Researcher: The target is a metallopeptidase from Caldisphaera sp., with this sequence: MIKYQKDIKLENLVRCVILSLNMDYIKQDNVFIIRSFNTKTKAVARIYSIPSAIRYVMKIEPIYVIEIISEKFDKLTYDEKVKVIIHELLHIPIGFTGGLRPHGDKVNERIVNKLFKKINLENCIY

The starting design is a 93-residue minibinder: QSAEILLELSADDDDDDELHMFAAVFIAMFEMYQRAKRKLKENPNSKNGKELKERAKRYRRQLKAFFKLLAAMAEENPKFDSFLKSFAKLIKQ

Structure prediction before any mutation:
Amino acid sequence: MIKYQKDIKLENLVRCVILSLNMDYIKQDNVFIIRSFNTKTKAVARIYSIPSAIRYVMKIEPIYVIEIISEKFDKLTYDEKVKVIIHELLHIPIGFTGGLRPHGDKVNERIVNKLFKKINLENCIY
Amino acid sequence: QSAEILLELSADDDDDDELHMFAAVFIAMFEMYQRAKRKLKENPNSKNGKELKERAKRYRRQLKAFFKLLAAMAEENPKFDSFLKSFAKLIKQ
Repeated sequence: MIKYQKDIKLENLVRCVILSLNMDYIKQDNVFIIRSFNTKTKAVARIYSIPSAIRYVMKIEPIYVIEIISEKFDKLTYDEKVKVIIHELLHIPIGFTGGLRPHGDKVNERIVNKLFKKINLENCIY
Repeated sequence: QSAEILLELSADDDDDDELHMFAAVFIAMFEMYQRAKRKLKENPNSKNGKELKERAKRYRRQLKAFFKLLAAMAEENPKFDSFLKSFAKLIKQ
């Protein structure tokens, strides 16, 4: 049985990363962080947006959901956890449009590592 | 307890991205509804009280519309059945 739970500490870490990287285009009230348990995915985390047709019919603004796969994420070191979070956040486009940036020039391990090297996590409690 | 609404899905042999996407969407929409209700309850006399009430009504209608969509999908794919039961319980409150 797949289980979803909210984790306030994890949510606070994600929001601290957003602030520390100056990702001002991210509307934080419209980004939701949730843990999952008992999934079969190979992923450590996933990001979802609502398909544009559904947003149009339901008349909702863009939102994003970052799913943290607990069984894989909890085995990571702190640094690895932060890199995973940076990776998922890079999928959010500058316009906060409700689309997702694909893997490629804007979303890859090299960019994640570059941002990780310069991020200041002094005020991030986890 | 202090965790938001716990949504449980029947575990299946497939890690279906579509099922996870709909679960994530529901959790987000339900959270938006709860925030609107909570803000209205905490500040009923605010100058934005009418807007908060209208927003909560809109979010509730959206949740019900989403439920109807999932009900139609469940007729074709029973993997959504446990999802519908969880949704119905949460929306009915």

How does it sit on the target?

Modeller: All the structures and binding effects here are computed predictions, not measurements. The binder's first strand pairs with a target strand, through backbone hydrogen bonds from L7 to target Y4 and from L9 to target I2. Its first helix lies across target Y4, F32, I34, Y48, I50 and V65, flanked by salt bridges from D17 to target R46 and from E31 to target K6. Its second helix meets target M58, K59 and I60.

Researcher: The first trial is L7->D, at the strand residue whose backbone bonds to target Y4. What happens?

Modeller: It is expected to hurt. The variant has no reliable pose, so its contacts are unknown. Aspartate is generally a poor strand former and may unsettle the pairing.

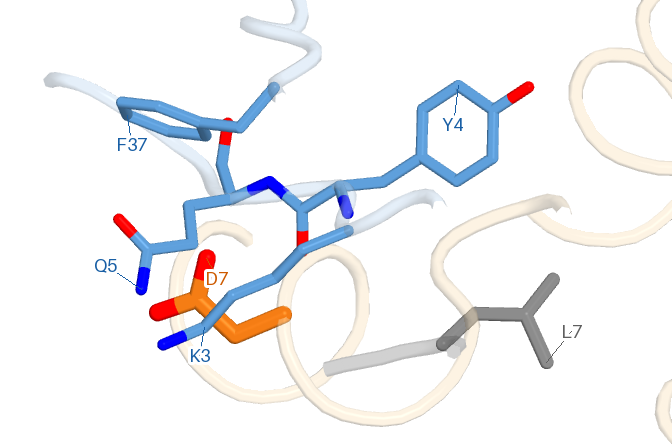
Binder L7->D, laid onto the earlier pose, with the old side chain gray, the new one orange, and target K3, Y4, Q5 and F37 blue. These views use one predicted model apiece and draw its polar contacts as dashes; the text follows the consensus of the predictions, so the two can differ.

Researcher: What about L7->E, at that same partner of target Y4?

Modeller: This too is expected to hurt, and the binder's placement is again uncertain. Glutamate suits strands better than aspartate, so the shared problem may be trading a hydrophobic side chain for a negative charge.

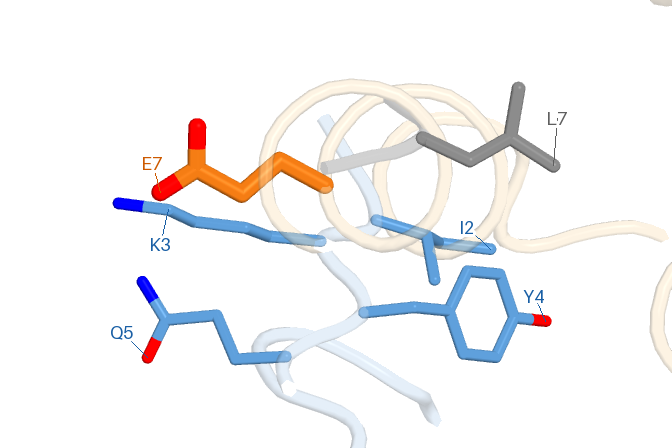
Binder L7->E, laid onto the earlier pose, with target I2, K3, Y4 and Q5.

Researcher: In the first helix, M29 rests against target M58. How does M29->Y fare?

Modeller: The mutation is expected to hurt. No trustworthy pose emerges, but a rigid ring may fit poorly where flexible methionine can adapt.

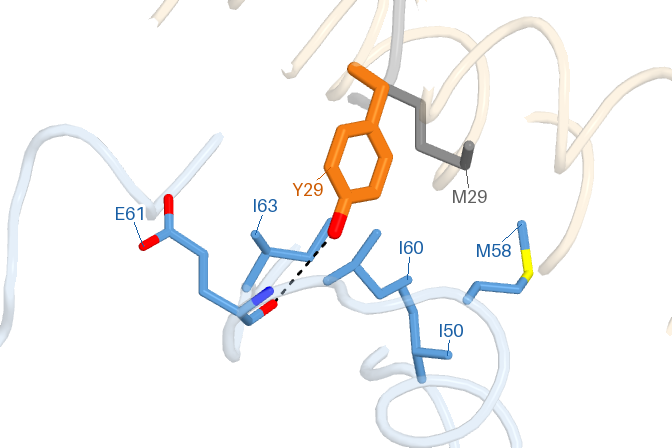
Binder M29->Y with target I50, M58, I60, E61 and I63.

Researcher: Its neighbour A28 touches target F32. What does A28->I do?

Modeller: It is expected to hurt badly, and the binder cannot be placed with confidence. Alanine probably lets the helix approach the target closely, leaving too little room for a branched side chain. The starting design remains the current lead.

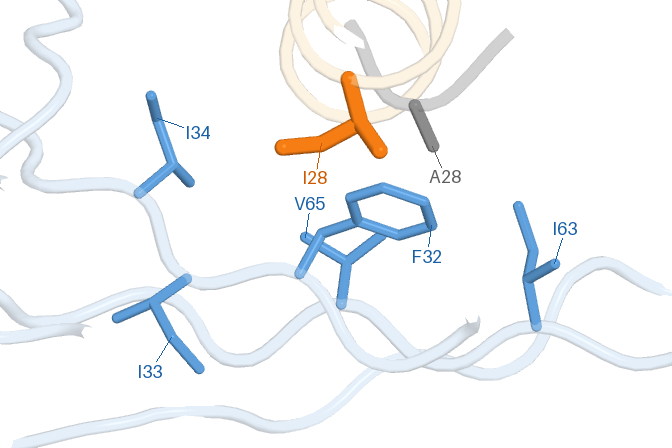
Binder A28->I with target F32, I33, I34, I63 and V65.

Researcher: A11, in the loop after the strand, only grazes target M1 and I2. What about A11->I?

Modeller: That is expected to help greatly, and the variant becomes the current lead. I11 packs against target I2, probably extending the hydrophobic contact beyond the paired strands. Distant contacts shift too: binder M32 gains target E61 and I63, and binder Y59 hydrogen-bonds to E61, while binder M29 leaves target M58.

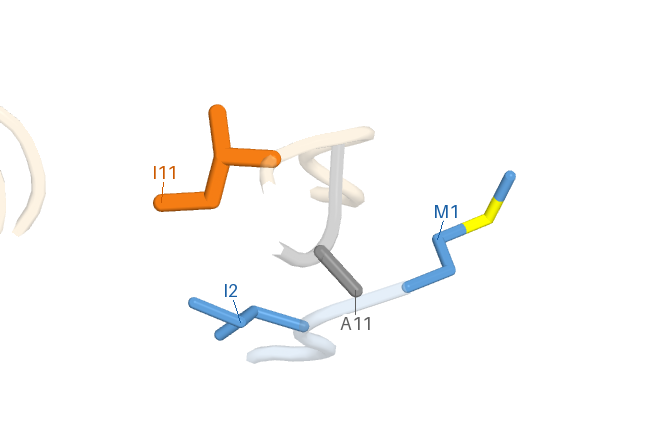
Binder A11->I with target M1 and I2.

Researcher: With I11 carried forward, what does F66->E do? That phenylalanine, in the second helix, lies against target M58.

Modeller: It is expected to hurt. E66 keeps no stable contact with the target, and packing rearranges elsewhere. A carboxylate is probably a poor substitute for a ring against nonpolar methionine.

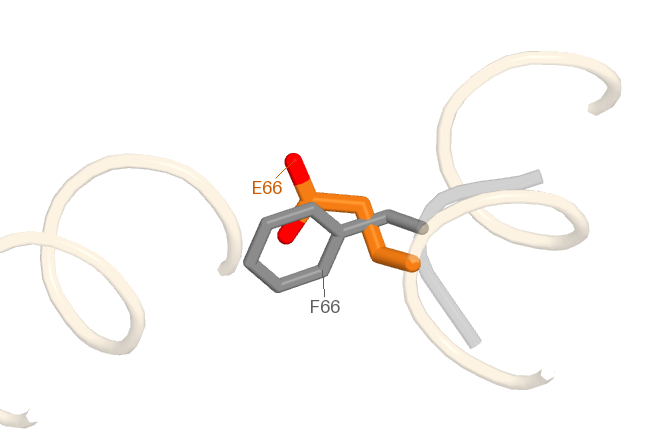
Binder F66->E, with the old binder laid onto the new pose and no target residue near enough to draw.

Researcher: Back in the loop, I11 packs against target I2. How about I11->E?

Modeller: This one is expected to hurt a great deal. E11 forms a salt bridge with target K40 but gives up I2. An exposed charge pair, competing with water, apparently cannot replace the hydrophobic contact. The current lead keeps I11.

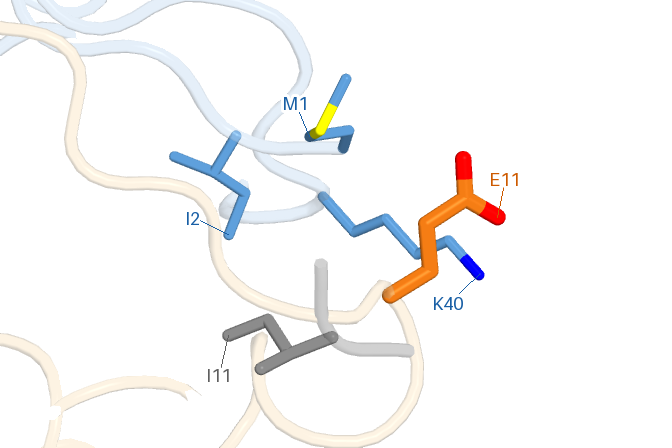
Binder I11->E with target M1, I2 and K40.

Researcher: Q62, in the second helix, hydrogen-bonds to the backbone of target K59 and touches target I60. What comes of Q62->F?

Modeller: Little change is expected. F62 lies against target I54 and M58 instead, and binder Y59 loses its bond to target E61. The new packing may roughly offset the lost polar contacts. Q62 stays.

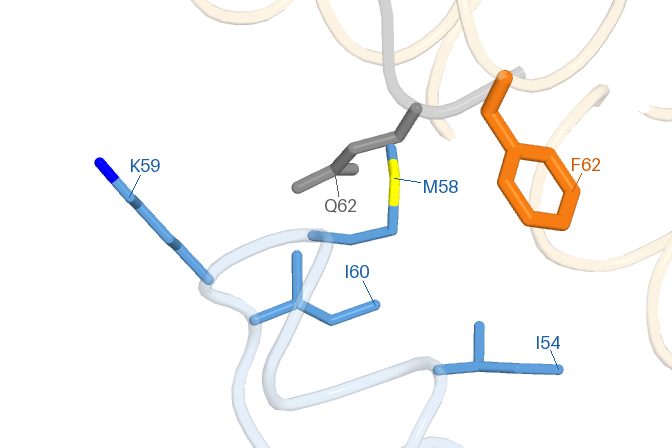
Binder Q62->F with target I54, M58, K59 and I60.

Researcher: H20, in the first helix, hydrogen-bonds to target Y4 and touches target R46 and Y48. What about H20->R?

Modeller: It is expected to help, and R20 joins I11 in the current lead. Arginine trades the old contacts for a salt bridge with target E67 and a hydrogen bond to target T39. Reaching E67 probably outweighs sitting near the positive charge of target R46. Elsewhere, binder R35 gains contact with target F32, and binder F66 with target I54.

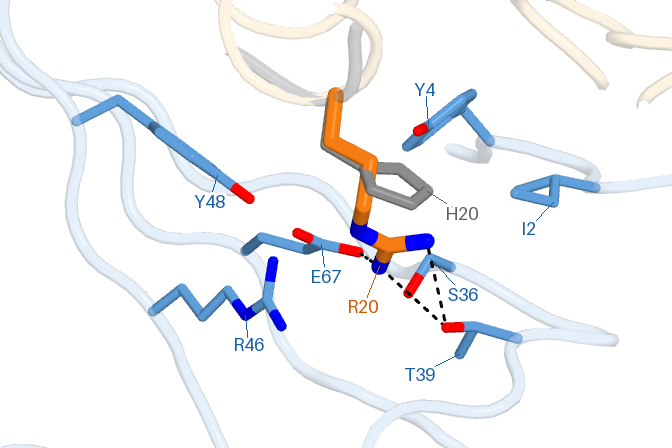
Binder H20->R with target I2, Y4, S36, T39, R46, Y48 and E67.

Researcher: The loop residue S10 only brushes target M1. What does S10->E do?

Modeller: It is expected to be neutral, and is not kept. E10 also just brushes M1, which suggests that neither side chain adds much to the interface.

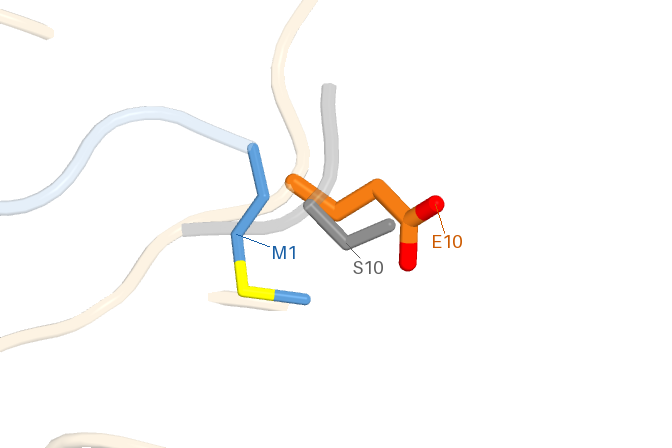
Binder S10->E with target M1.

Researcher: In the current lead, L69 of the second helix sits against target I54 and M58. And L69->V?

Modeller: The swap is expected to hurt. V69 has no lasting target contact, and binder M29 and M32 lose their respective contacts with target I60 and E61. Valine is still hydrophobic, but it is probably too short to reach the patch, and it is less suited to a helix.

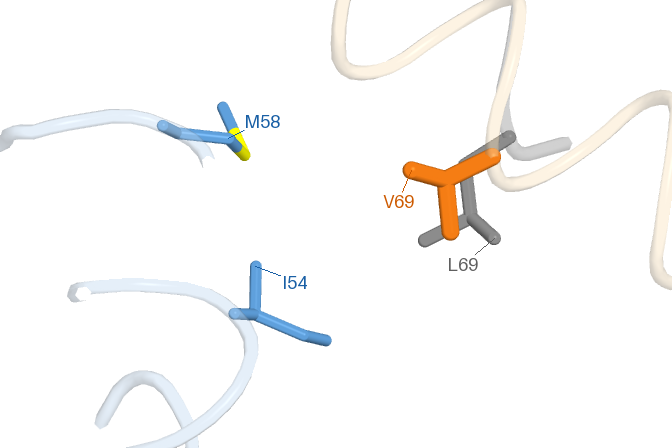
Binder L69->V with target I54 and M58.

Researcher: Binder F66 now touches the same pair, target I54 and M58. How does F66->Y compare?

Modeller: Predicted binding is about the same, so F66 stays. Y66 holds on to M58, though not I54. Set beside the glutamate result, this suggests that a hydroxyl is tolerated as long as a ring remains to cover the methionine.

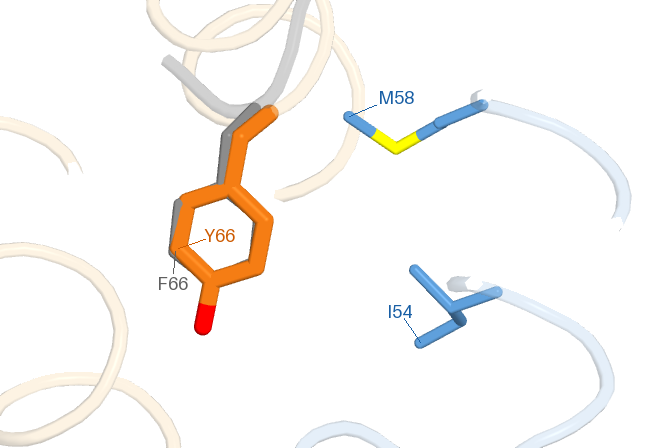
Binder F66->Y with target I54 and M58.

Researcher: On the strand, E8 lies against target M1 and K3. What happens with E8->M?

Modeller: No real difference is expected, and E8 is retained. M8 touches the same residues, so the contact may depend more on a long, flexible side chain than on charge.

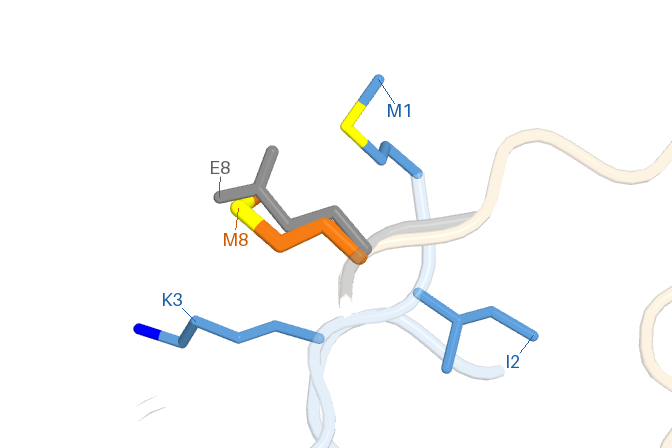
Binder E8->M with target M1, I2 and K3.

Researcher: D14, in the loop, has no consistent target contact. What about D14->N?

Modeller: It is expected to neither help nor hurt, so D14 stays. N14 finds no steady partner either. Binder R20 loses its hydrogen bond to target T39, hinting that this bond is not the main benefit of arginine.

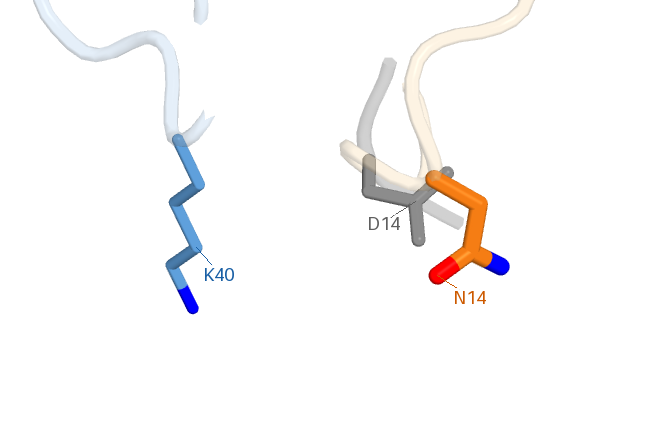
Binder D14->N with target K40.

Researcher: F22, in the first helix, contacts target I54. What does F22->Y bring?

Modeller: The expected effect is negligible, and the current lead stands. Y22 still meets I54, presumably through the ring the two residues share. Binder A65 and L69 lose contact with target M58 at no evident cost.

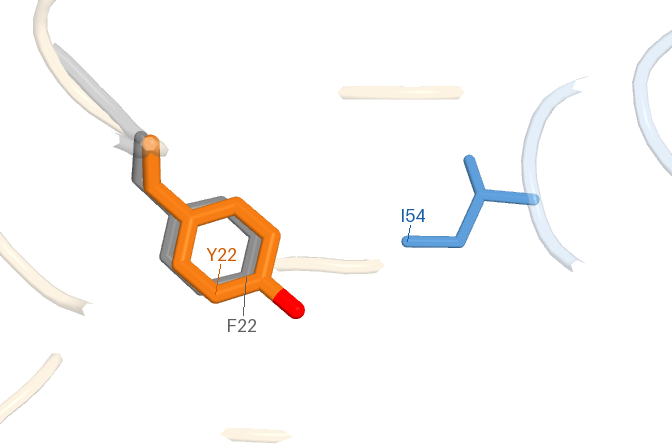
Binder F22->Y with target I54.

Researcher: E4, just before the strand, skims target Y4, Q5 and K6. How does E4->D fare?

Modeller: Binding is expected to stay much the same, and the mutation is not carried forward. D4 skims the same residues, so the length of this peripheral acid seems unimportant.

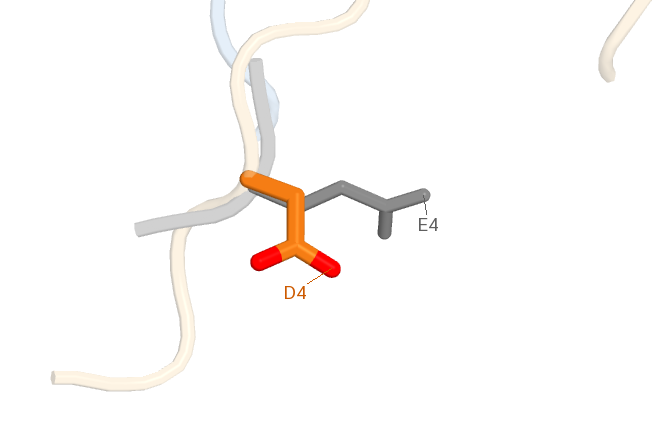
Binder E4->D, with no target residue near enough to draw.

Researcher: In the current lead, the strand residue L6 makes a backbone hydrogen bond with target Y4 and packs against target Q5 and K6. What about L6->A?

Modeller: That is expected to hurt. A6 only grazes Q5, and its backbone bond is gone. Contacts from the binder's helices to target F32, I54 and M58 also thin out. Leucine's bulk may help hold this end of the strand in position for pairing.

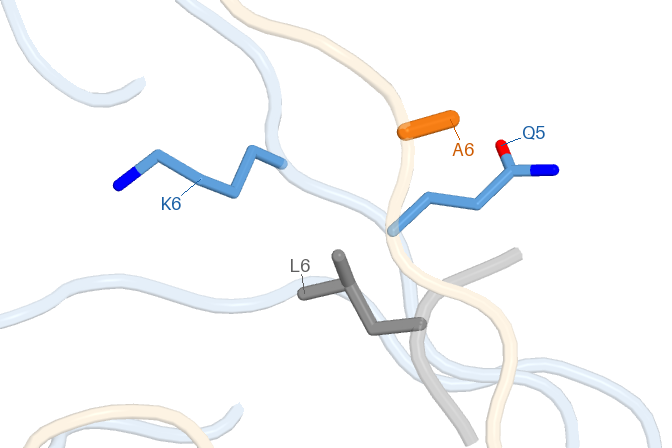
Binder L6->A with target Q5 and K6, the old binder laid onto the new pose.

Researcher: Which design is best overall?

Modeller: The one carrying A11->I and H20->R. Together they are expected to help greatly relative to the start, and the interface is predicted with confidence. Its sequence is: QSAEILLELSIDDDDDDELRMFAAVFIAMFEMYQRAKRKLKENPNSKNGKELKERAKRYRRQLKAFFKLLAAMAEENPKFDSFLKSFAKLIKQ

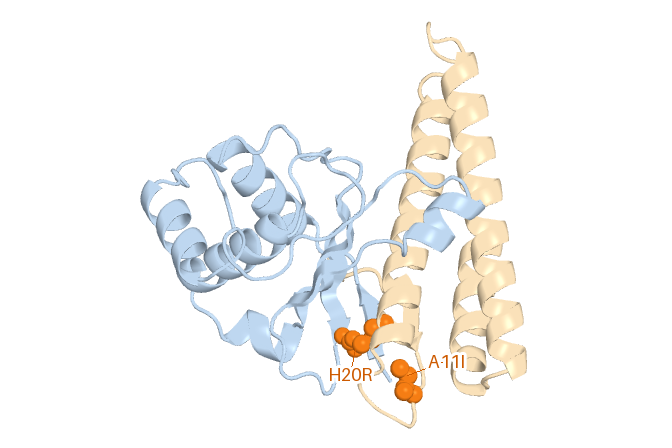
The whole final complex, with the target pale blue, the binder pale orange, and the side chains from A11->I and H20->R as orange spheres.

Researcher: So what does this target want from a binder?

Modeller: The predictions favor a strand paired with target I2 and Y4, with leucines at binder positions 6 and 7, followed by a hydrophobic side chain at 11 large enough to reach I2. In the first helix, they favor a long, positive residue at 20 for target E67, a small one at 28 against target F32, and methionine over tyrosine at 29. In the second, they favor an aromatic ring at 66 and leucine's reach at 69, covering target I54 and M58.

Binder positions 4, 8, 10, 14, 22 and 62 tolerate the one substitution tried at each, without predicted gain. The predictions argue against acids at 7, 11 and 66, extra bulk at 28, and shorter side chains at 6 and 69.